# A Nanobody Against a DUF995 Domain-Containing Protein

The target, a DUF995 domain-containing protein from Pseudomonadota: MLYARNAIFIALFTATSVLAQGGVPQAPVNLKEAEAKGLQRLSVEDLKAFIPGTHEVKGTTGKSTKYFKPDGGFERKGFKDFTGSWRFEEGKNAYCLDVYKKKGLNKTCFAVFRAPEGNYYFDYDLENGFYSHTWTPAKAE

The starting binder, a nanobody of 114 residues: QVQLQESGGGLVQAGGSLRLSCAASGSLSSLYRMGWYRQAPGKQREFVAISTPGLTLYAGSVKGRFTISRDNAKNTVYLQMNSLEPEDTAVYYCNVISYGSEYWGQGTQVTVSA

Predicted starting complex, target first:
């Protein structure tokens, strides 16, 4: 019986519990932290492979779904719902959303950063910085 | 690729009306958003109006004076501009979004004289 490893088992259990509960990476607070964590910014070519389709989005307190429709329509469901349109902004290696408002459009453009391990992605609002949510690749069809 | 052809610009006196048209052609599988932007000399291009499935939006400065409409069978969007003011003088650009791509027309000049 290998009780000589009780301290290792307790430490492993503690470390395993922390890792299991903290498995979803947190968004960086700024570009300096993103660089330090080894996040890679997607090129527009990468965005063209990544963006179309339906994505699961996870925050610390909830889930939502982003729908990037083939016709150029955009929807988000599960947080405050909204509709709009999406497009690539090739000159900035970004994509843009126009969120429909009562008296016009709210345009927001994003870079997307990928975590170095796994399939976790973060929106970087070009004007306002990182959002706290993570999202994964579009569901396979 | 989508090609856009604007028409209907010109010179008009204040209080007058014009109707702009924009016909989309080319590799058209689905046109989600069709609309109009404008750019006055020395200013940035600004939103005027858009039409999407189930939603029509106007810039506050033109609401009540301008009306956007679309003919999906012809892939054409229209802008009826009434009660024109000198401040409406600009190059008006047709804009279309389809399949994550954005397309622009060459622009048509609208000049409103006092």
């Amino acid at each position: 019986m290998l009780y000589a490893r009780n301290a290792i088992f307790i430490a492993l259990f503690t470390a395993t519990s922390v890792l299991a509960q903290g498995g979803v990476p947190q968004a960086p607070v700024n570009l300096k932290e993103a660089e330090a964590k080894g996040l890679q910014r997607l090129s527009v070519e990468d965005l063209k492979a990544f963006i179309p389709g339906t994505h699961e989005v996870k925050g610390t307190t909830g889930k939502s779904t982003k729908y990037f429709k083939p016709d150029g329509g955009f929807e988000r469901k599960g947080f405050k719902d909204f509709t709009g349109s999406w497009r690539f902004e090739e000159g900035k290696n970004a994509y843009c959303l126009d969120v429909y408002k009562k008296k016009g459009l709210n345009k927001t453009c994003f870079a997307v950063f990928r975590a170095p391990e796994g399939n976790y992605y973060f929106d970087y609002d070009l004007e306002n910085g990182f959002y706290s949510h993570t999202w994964t690749p579009a569901k396979a069809e | 690729q989508v090609q856009l052809q604007e028409s209907g610009g010109g010179l008009v006196q204040a209080g007058g009306s014009l109707r702009l048209s924009c016909a989309a052609s080319g590799s058209l599988s689905s046109l989600y958003r069709m609309g109009w932007y404008r750019q006055a000399p020395g200013k940035q291009r600004e939103f005027v109006a858009i039409s999407t499935p189930g939603l029509t939006l106007y810039a506050g400065s033109v609401k009540g004076r301008f009306t956007i409409s679309r003919d999906n069978a012809k892939n054409t969007v229209y802008l009826q501009m009434n009660s024109l003011e000198p401040e409406d003088t600009a190059v008006y650009y047709c804009n279309v979004i389809s399949y994550g791509s954005e397309y622009w027309g060459q622009g048509t000049q609208v000049t409103v004289s006092a």

Numbering is sequential along each chain and follows no antibody scheme. All structures and binding outcomes here were computed predictions; none was measured experimentally.

The site comprised target strands bearing Gly72, Gly73, Thr83 to Phe88, Asp98, Tyr100 and Leu105, with loops at Pro70 to Asp71 and Lys101 to Gly104. In the binder's first recognition loop, CDR1, Tyr32 lay across the strand glycines and Arg33 formed a salt bridge with target Asp98. CDR2 gathered around target Tyr100, while CDR3 met target Pro70, Asp71, Arg87 and Phe88.

Each variant was made from, and compared with, the best binder so far, called the reference.

## 1. Positions 98 and 99

With glycine in place of Ser98 and proline in place of Tyr99, the predicted complex was looser than with the reference. Binder Tyr99 had formed backbone hydrogen bonds with target Pro70 and Asp71. Proline lacks an amide hydrogen and glycine adds flexibility, so either could have unsettled this pairing, but no reliable structure emerged.

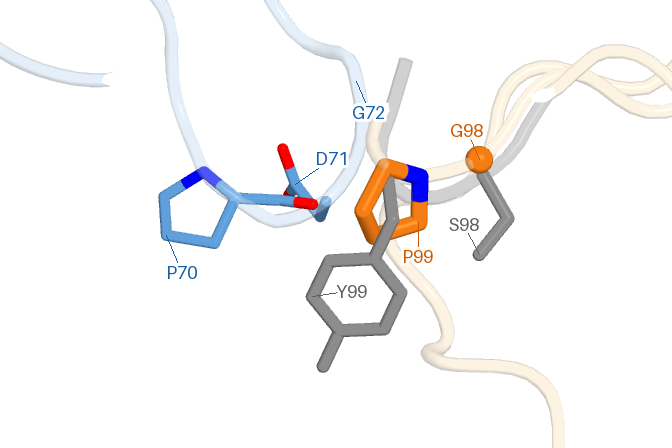
Proline 99 and glycine 98 overlaid on the reference pose, with old side chains gray, new ones orange, and target Pro70, Asp71 and Gly72 blue. These views use one predicted model apiece and draw its polar contacts as dashes; a bond that most other predictions lack is treated as absent in the text.

## 2. Position 32

The model estimated that tryptophan in place of Tyr32 diminished binding. The tyrosine had covered target Asp71 to Gly73 and Ser85, and hydrogen-bonded to the Gly84 backbone. The variant's placement was uncertain; its larger ring may have fitted this patch poorly.

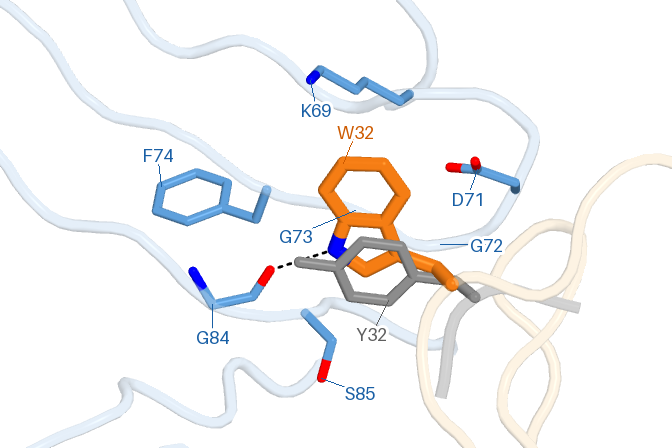
Tryptophan in place of Tyr32, with target Asp71 to Phe74, Gly84 and Ser85.

## 3. Positions 52, 55 and 97

Valine in place of Thr52, isoleucine in place of Leu55 and leucine in place of Ile97 together appeared beneficial to predicted binding. The partners stayed the same: target Tyr100 for the first two and Arg87 for the third. Valine replaced a hydroxyl with a methyl, plausibly suiting the aromatic ring, although the contributions were not separated here. All three changes were kept.

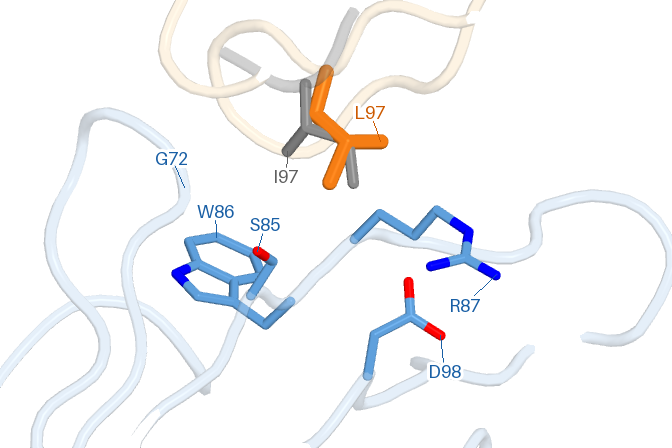
Leucine in place of Ile97, with target Ser85 to Arg87 and Asp98.

## 4. Positions 57 and 99

Relative to the reference, proline in place of Leu57 and alanine in place of Tyr99 made the modelled interaction stronger. The leucine had touched only target Tyr100, whereas proline also reached Lys101 and Gly104, perhaps because its compact ring fitted against that loop. Alanine made a backbone hydrogen bond to target Pro70, and binder Tyr32 gained bonds to target Asp71 and Gly84, though binder Glu102 lost its salt bridge to target Arg87. Both changes were carried forward.

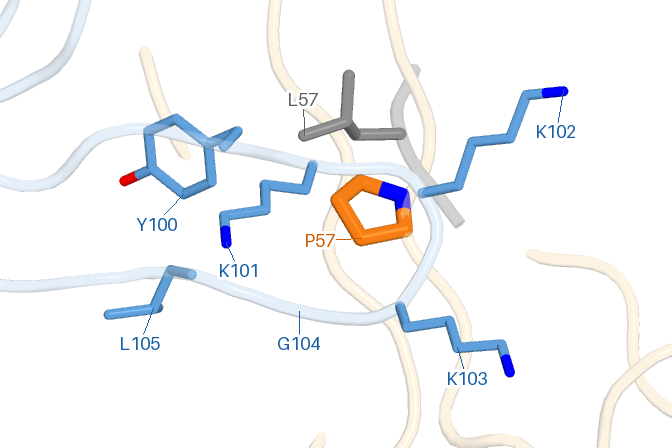
Proline in place of Leu57, with target Tyr100 to Leu105.

## 5. Positions 32 and 58

The sequence containing valine in place of Tyr32 and lysine in place of Tyr58 was predicted to bind far more loosely. No dependable structure resulted. Valine probably could not cover the strands as the ring had, and lysine brought positive charge to a position whose backbone had paired with target Lys102.

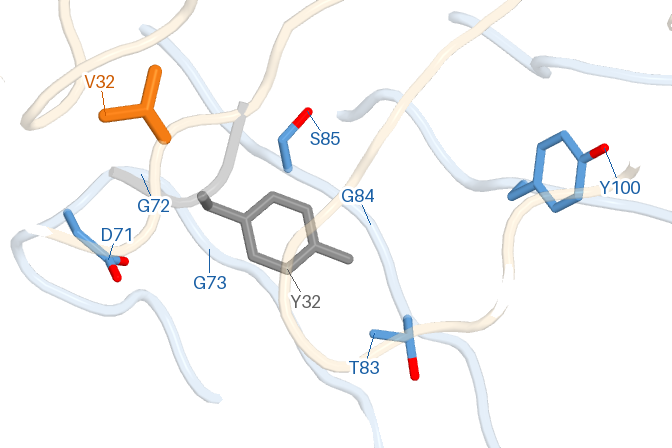
Valine in place of Tyr32, with target Asp71 to Gly73 and Thr83 to Ser85.

## 6. Positions 50 and 99

The variant with methionine in place of Ile50 and valine in place of Ala99 performed far worse than the reference in the prediction. Binder Ile50 had rested on target Tyr100, and binder Ala99 had bonded to target Pro70. Branched valine might have distorted that backbone pairing, but without a trustworthy pose the cause remained open.

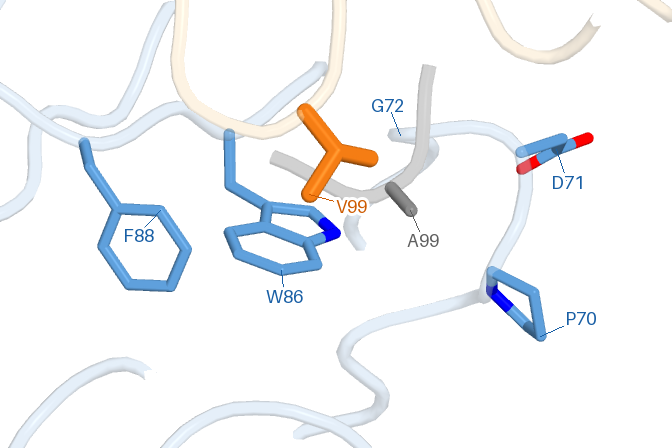
Valine in place of Ala99, with target Pro70 to Gly72, Trp86 and Phe88.

## 7. Positions 30, 50 and 55

With threonine in place of Ser30, leucine in place of Ile50 and methionine in place of Ile55, the computed complex was about as tight as with the reference. Threonine met target Asp71 more fully, leucine stayed on Tyr100, and methionine exchanged target Lys102 for Tyr100. These conservative changes seemed tolerated as a group but were not kept.

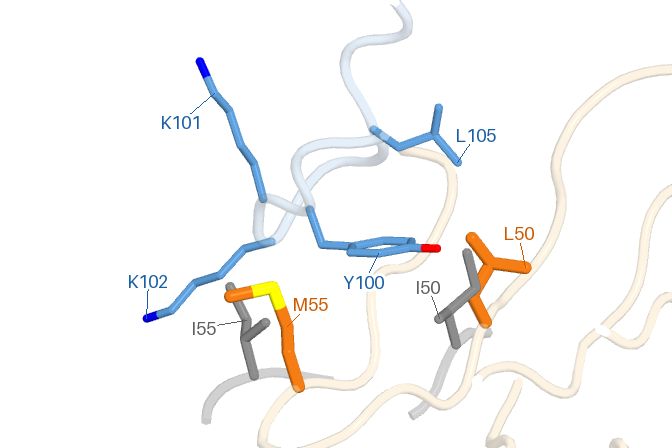
Methionine in place of Ile55 and leucine in place of Ile50, with target Tyr100 to Lys102 and Leu105.

## 8. Position 52

By the model's estimate, threonine in place of Val52 greatly diminished binding. Both residues touched target Tyr100, but binder Tyr32 lost its backbone bond to target Asp71. Since threonine and valine are similar in shape, this lone reversion suggested that a hydroxyl was unwelcome against the target's ring.

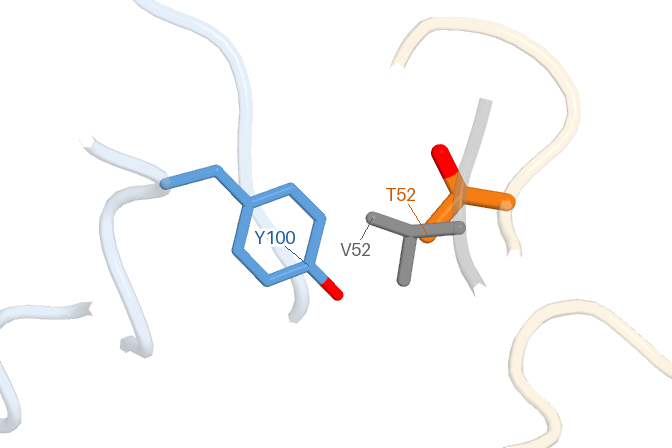
Threonine in place of Val52, with target Tyr100.

## 9. Position 98

Tyrosine in place of Ser98 appeared highly beneficial to predicted binding. Serine had only grazed target Pro70, whereas tyrosine lay against both Pro70 and Asp71. Aromatic rings associate favorably with proline, which probably outweighed the loss of the hydrogen bond from binder Tyr32 to target Gly84. This variant became the reference.

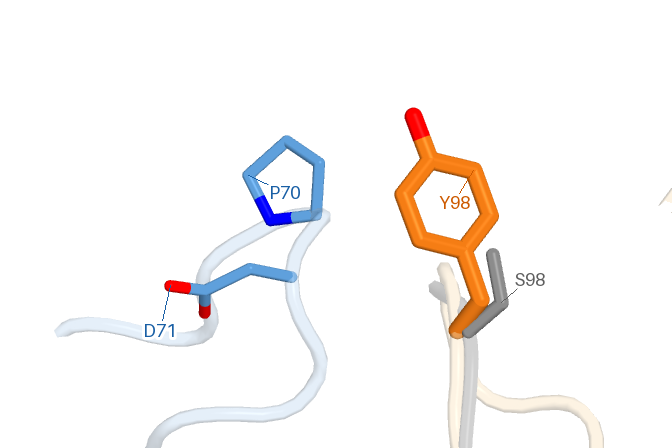
Tyrosine in place of Ser98, with target Pro70 and Asp71.

## 10. Positions 55 and 98

Lysine in place of Ile55 and arginine in place of Tyr98 made the modelled interaction much weaker. Isoleucine had spanned target Tyr100 to Lys102, but lysine scarcely reached Tyr100, possibly repelled by the target's lysines. Arginine kept only a glancing contact with target Pro70, so packing deteriorated at both target loops.

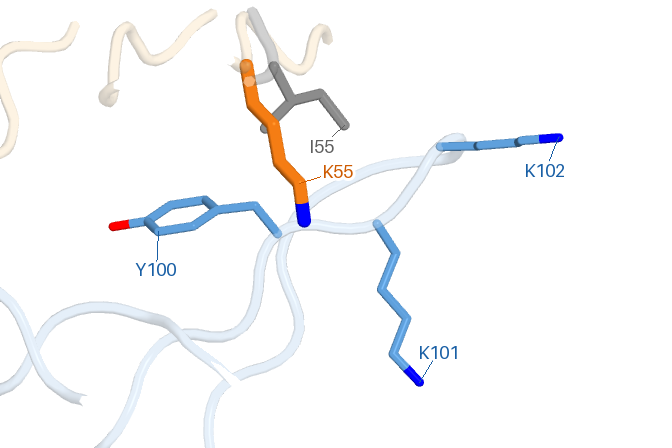
Lysine in place of Ile55, with target Tyr100 to Lys102.

## 11. Positions 33 and 98

The sequence containing phenylalanine in place of Arg33 and tryptophan in place of Tyr98 was expected to bind far more loosely. Its position on the target was unresolved. Phenylalanine could reproduce neither the arginine's salt bridge to target Asp98 nor its hydrogen bond to Tyr100; tryptophan's share of the loss was unknown.

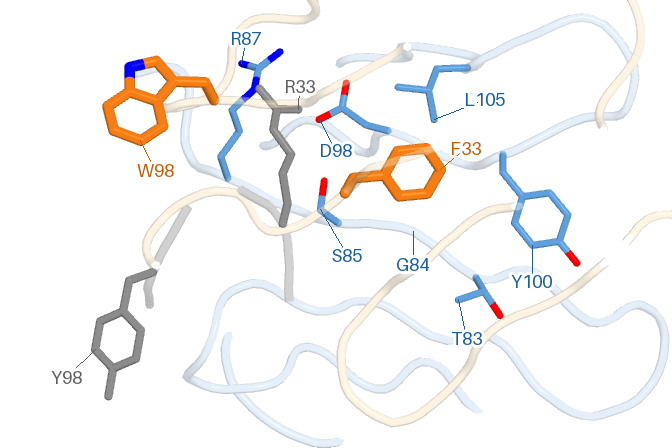
Phenylalanine in place of Arg33 and tryptophan in place of Tyr98, with target Ser85, Arg87, Asp98 and Tyr100.

## 12. Position 33

With leucine in place of Arg33, the variant was predicted to perform far worse than the reference. No convincing pose was found. This single change implied that the arginine's polar bonds to target Asp98 and Tyr100 were worth more than any repulsion from nearby target Arg87.

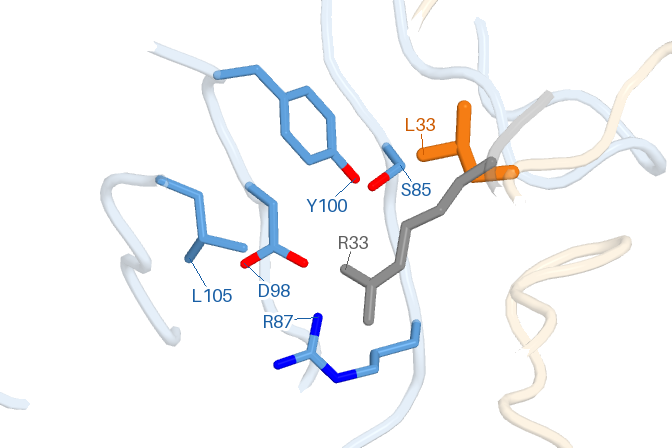
Leucine in place of Arg33, overlaid on the reference pose, with target Arg87, Asp98 and Tyr100.

## 13. Positions 50, 55 and 100

With glutamate in place of Ile50, glycine in place of Ile55 and threonine in place of Gly100, the predicted complex was far looser. Its geometry was uncertain. Two nonpolar contacts with target Tyr100 were replaced by a charge and a gap, and bulk was added where the binder's backbone had bonded to target Phe88. Any of these could have contributed.

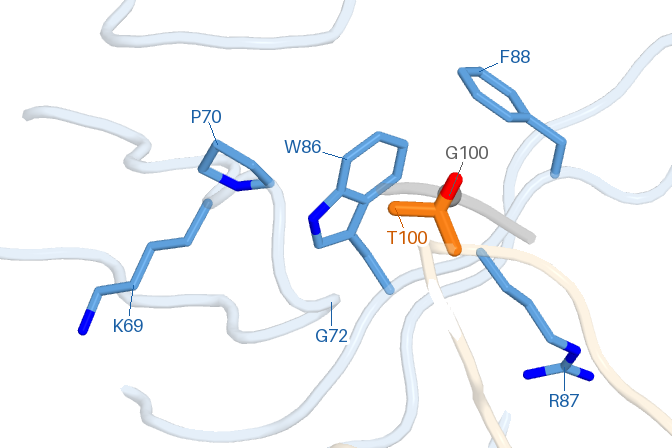
Threonine in place of binder Gly100, with target Pro70 and Trp86 to Phe88.

## 14. Position 100

The model estimated that serine in place of Gly100 sharply diminished binding. Serine kept the backbone bond to target Phe88 and added contact with Trp86 and Phe88, so local contacts did not explain the result. Elsewhere, binder Tyr32 and Arg33 lost hydrogen bonds to target Asp71 and Tyr100 respectively, suggesting that even a small side chain shifted the nanobody.

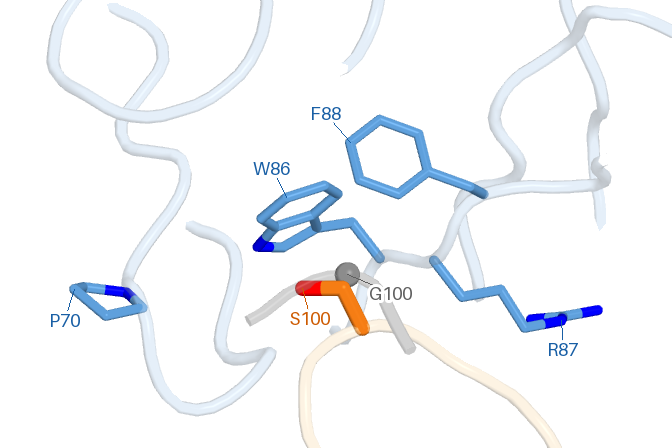
Serine in place of binder Gly100, with target Pro70 and Trp86 to Phe88.

## 15. Position 32

Isoleucine in place of Tyr32 appeared severely detrimental to computed binding. It retained the backbone bond to target Asp71 and contact with Asp71 to Gly73, but no longer reached Gly84 or Ser85. Glycines leave a strand's backbone exposed, and a flat ring probably covered that surface better than a branched chain.

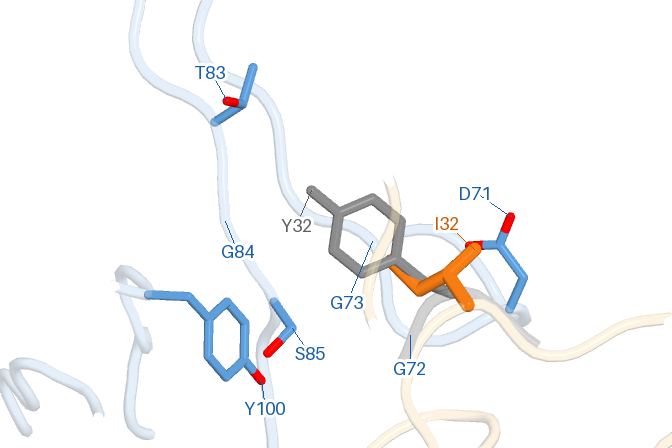
Isoleucine in place of Tyr32, with target Asp71 to Gly73 and Thr83 to Ser85.

## 16. Positions 32 and 55

Relative to the reference, asparagine in place of Tyr32 and leucine in place of Ile55 made the predicted interaction much weaker. Leucine preserved the isoleucine's partners, while asparagine lost target Gly72, Gly84 and Ser85. This pointed toward the missing ring, without isolating it.

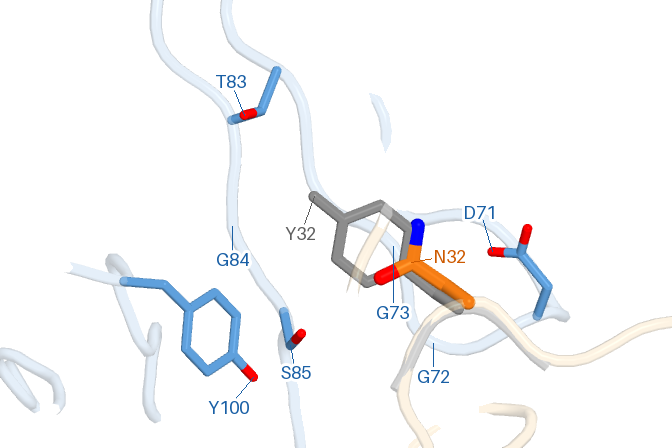
Asparagine in place of Tyr32, with target Asp71 to Gly73 and Thr83 to Ser85.

## 17. Positions 32, 52 and 98

The sequence containing phenylalanine in place of Tyr32, tryptophan in place of Val52 and glutamate in place of Tyr98 bound far more loosely in the model. It could not be placed reliably. The missing hydroxyl, crowding at target Tyr100 and repulsion from target Asp71 were all possible causes.

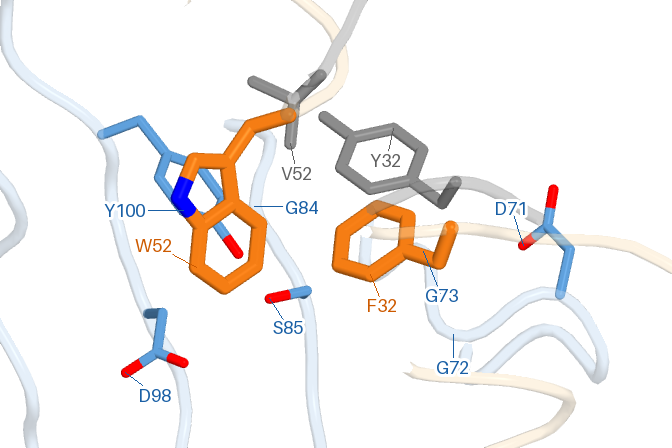
Phenylalanine in place of Tyr32 and tryptophan in place of Val52, overlaid on the reference pose, with target Asp71 to Gly73 and Tyr100.

## 18. Positions 57 and 97

The variant with glutamine in place of Pro57 and phenylalanine in place of Leu97 was computed to perform far worse than the reference. Glutamine hydrogen-bonded to the backbone of target Lys101 and Gly104 but left Tyr100. Phenylalanine touched target Ser85 as well as Arg87, while binder Arg33 lost its salt bridge to target Asp98, perhaps displaced by the ring.

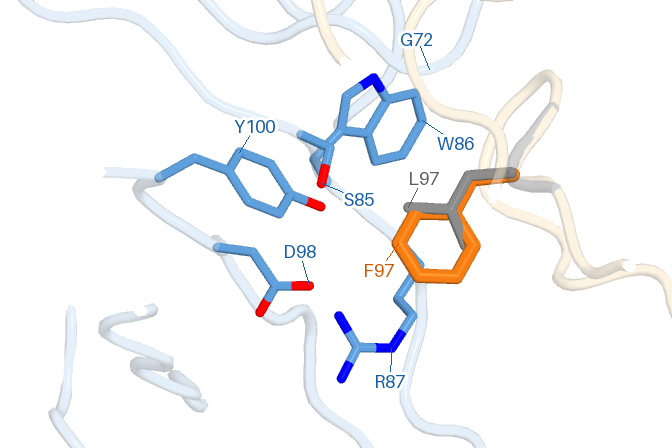
Phenylalanine in place of Leu97, with target Ser85 to Arg87, Asp98 and Tyr100.

## What the Target Wants

The best design was variant 9, predicted to bind far better than the start: QVQLQESGGGLVQAGGSLRLSCAASGSLSSLYRMGWYRQAPGKQREFVAISVPGITPYAGSVKGRFTISRDNAKNTVYLQMNSLEPEDTAVYYCNVLYAGSEYWGQGTQVTVSA

It carried Val52, Ile55, Pro57, Leu97, Tyr98 and Ala99.

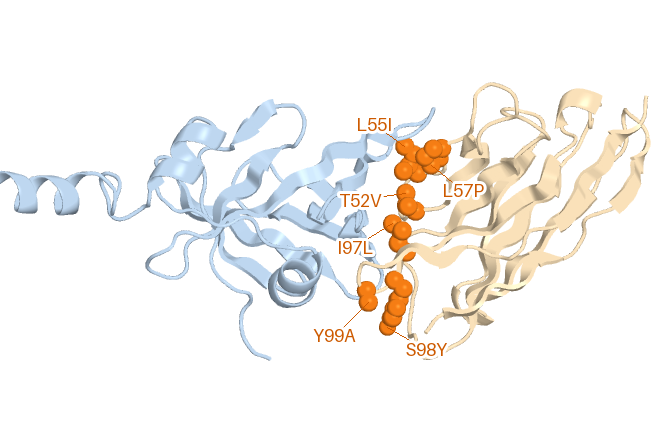
The final complex, with the target pale blue, the binder pale orange and side chains differing from the start as orange spheres.

The predictions favored tyrosine at binder position 32, spanning the target's strand glycines, and at 98, against target Pro70 and Asp71. They favored arginine at 33, bonded to target Asp98 and Tyr100, and glycine at 100, paired with the backbone of target Phe88. Around target Tyr100 they preferred modest nonpolar side chains, most clearly binder Val52. Support for binder Ile50, Ile55 and Pro57 there, and for Leu97 and Ala99 in CDR3, came only from combined changes.

The predictions disfavored smaller or bulkier residues at binder position 32, loss of the charge at 33, a hydroxyl at 52 and even a small side chain at 100. Variants with new charges at 50, 55, 58 or 98 also fared poorly, although none of those charges was tested alone.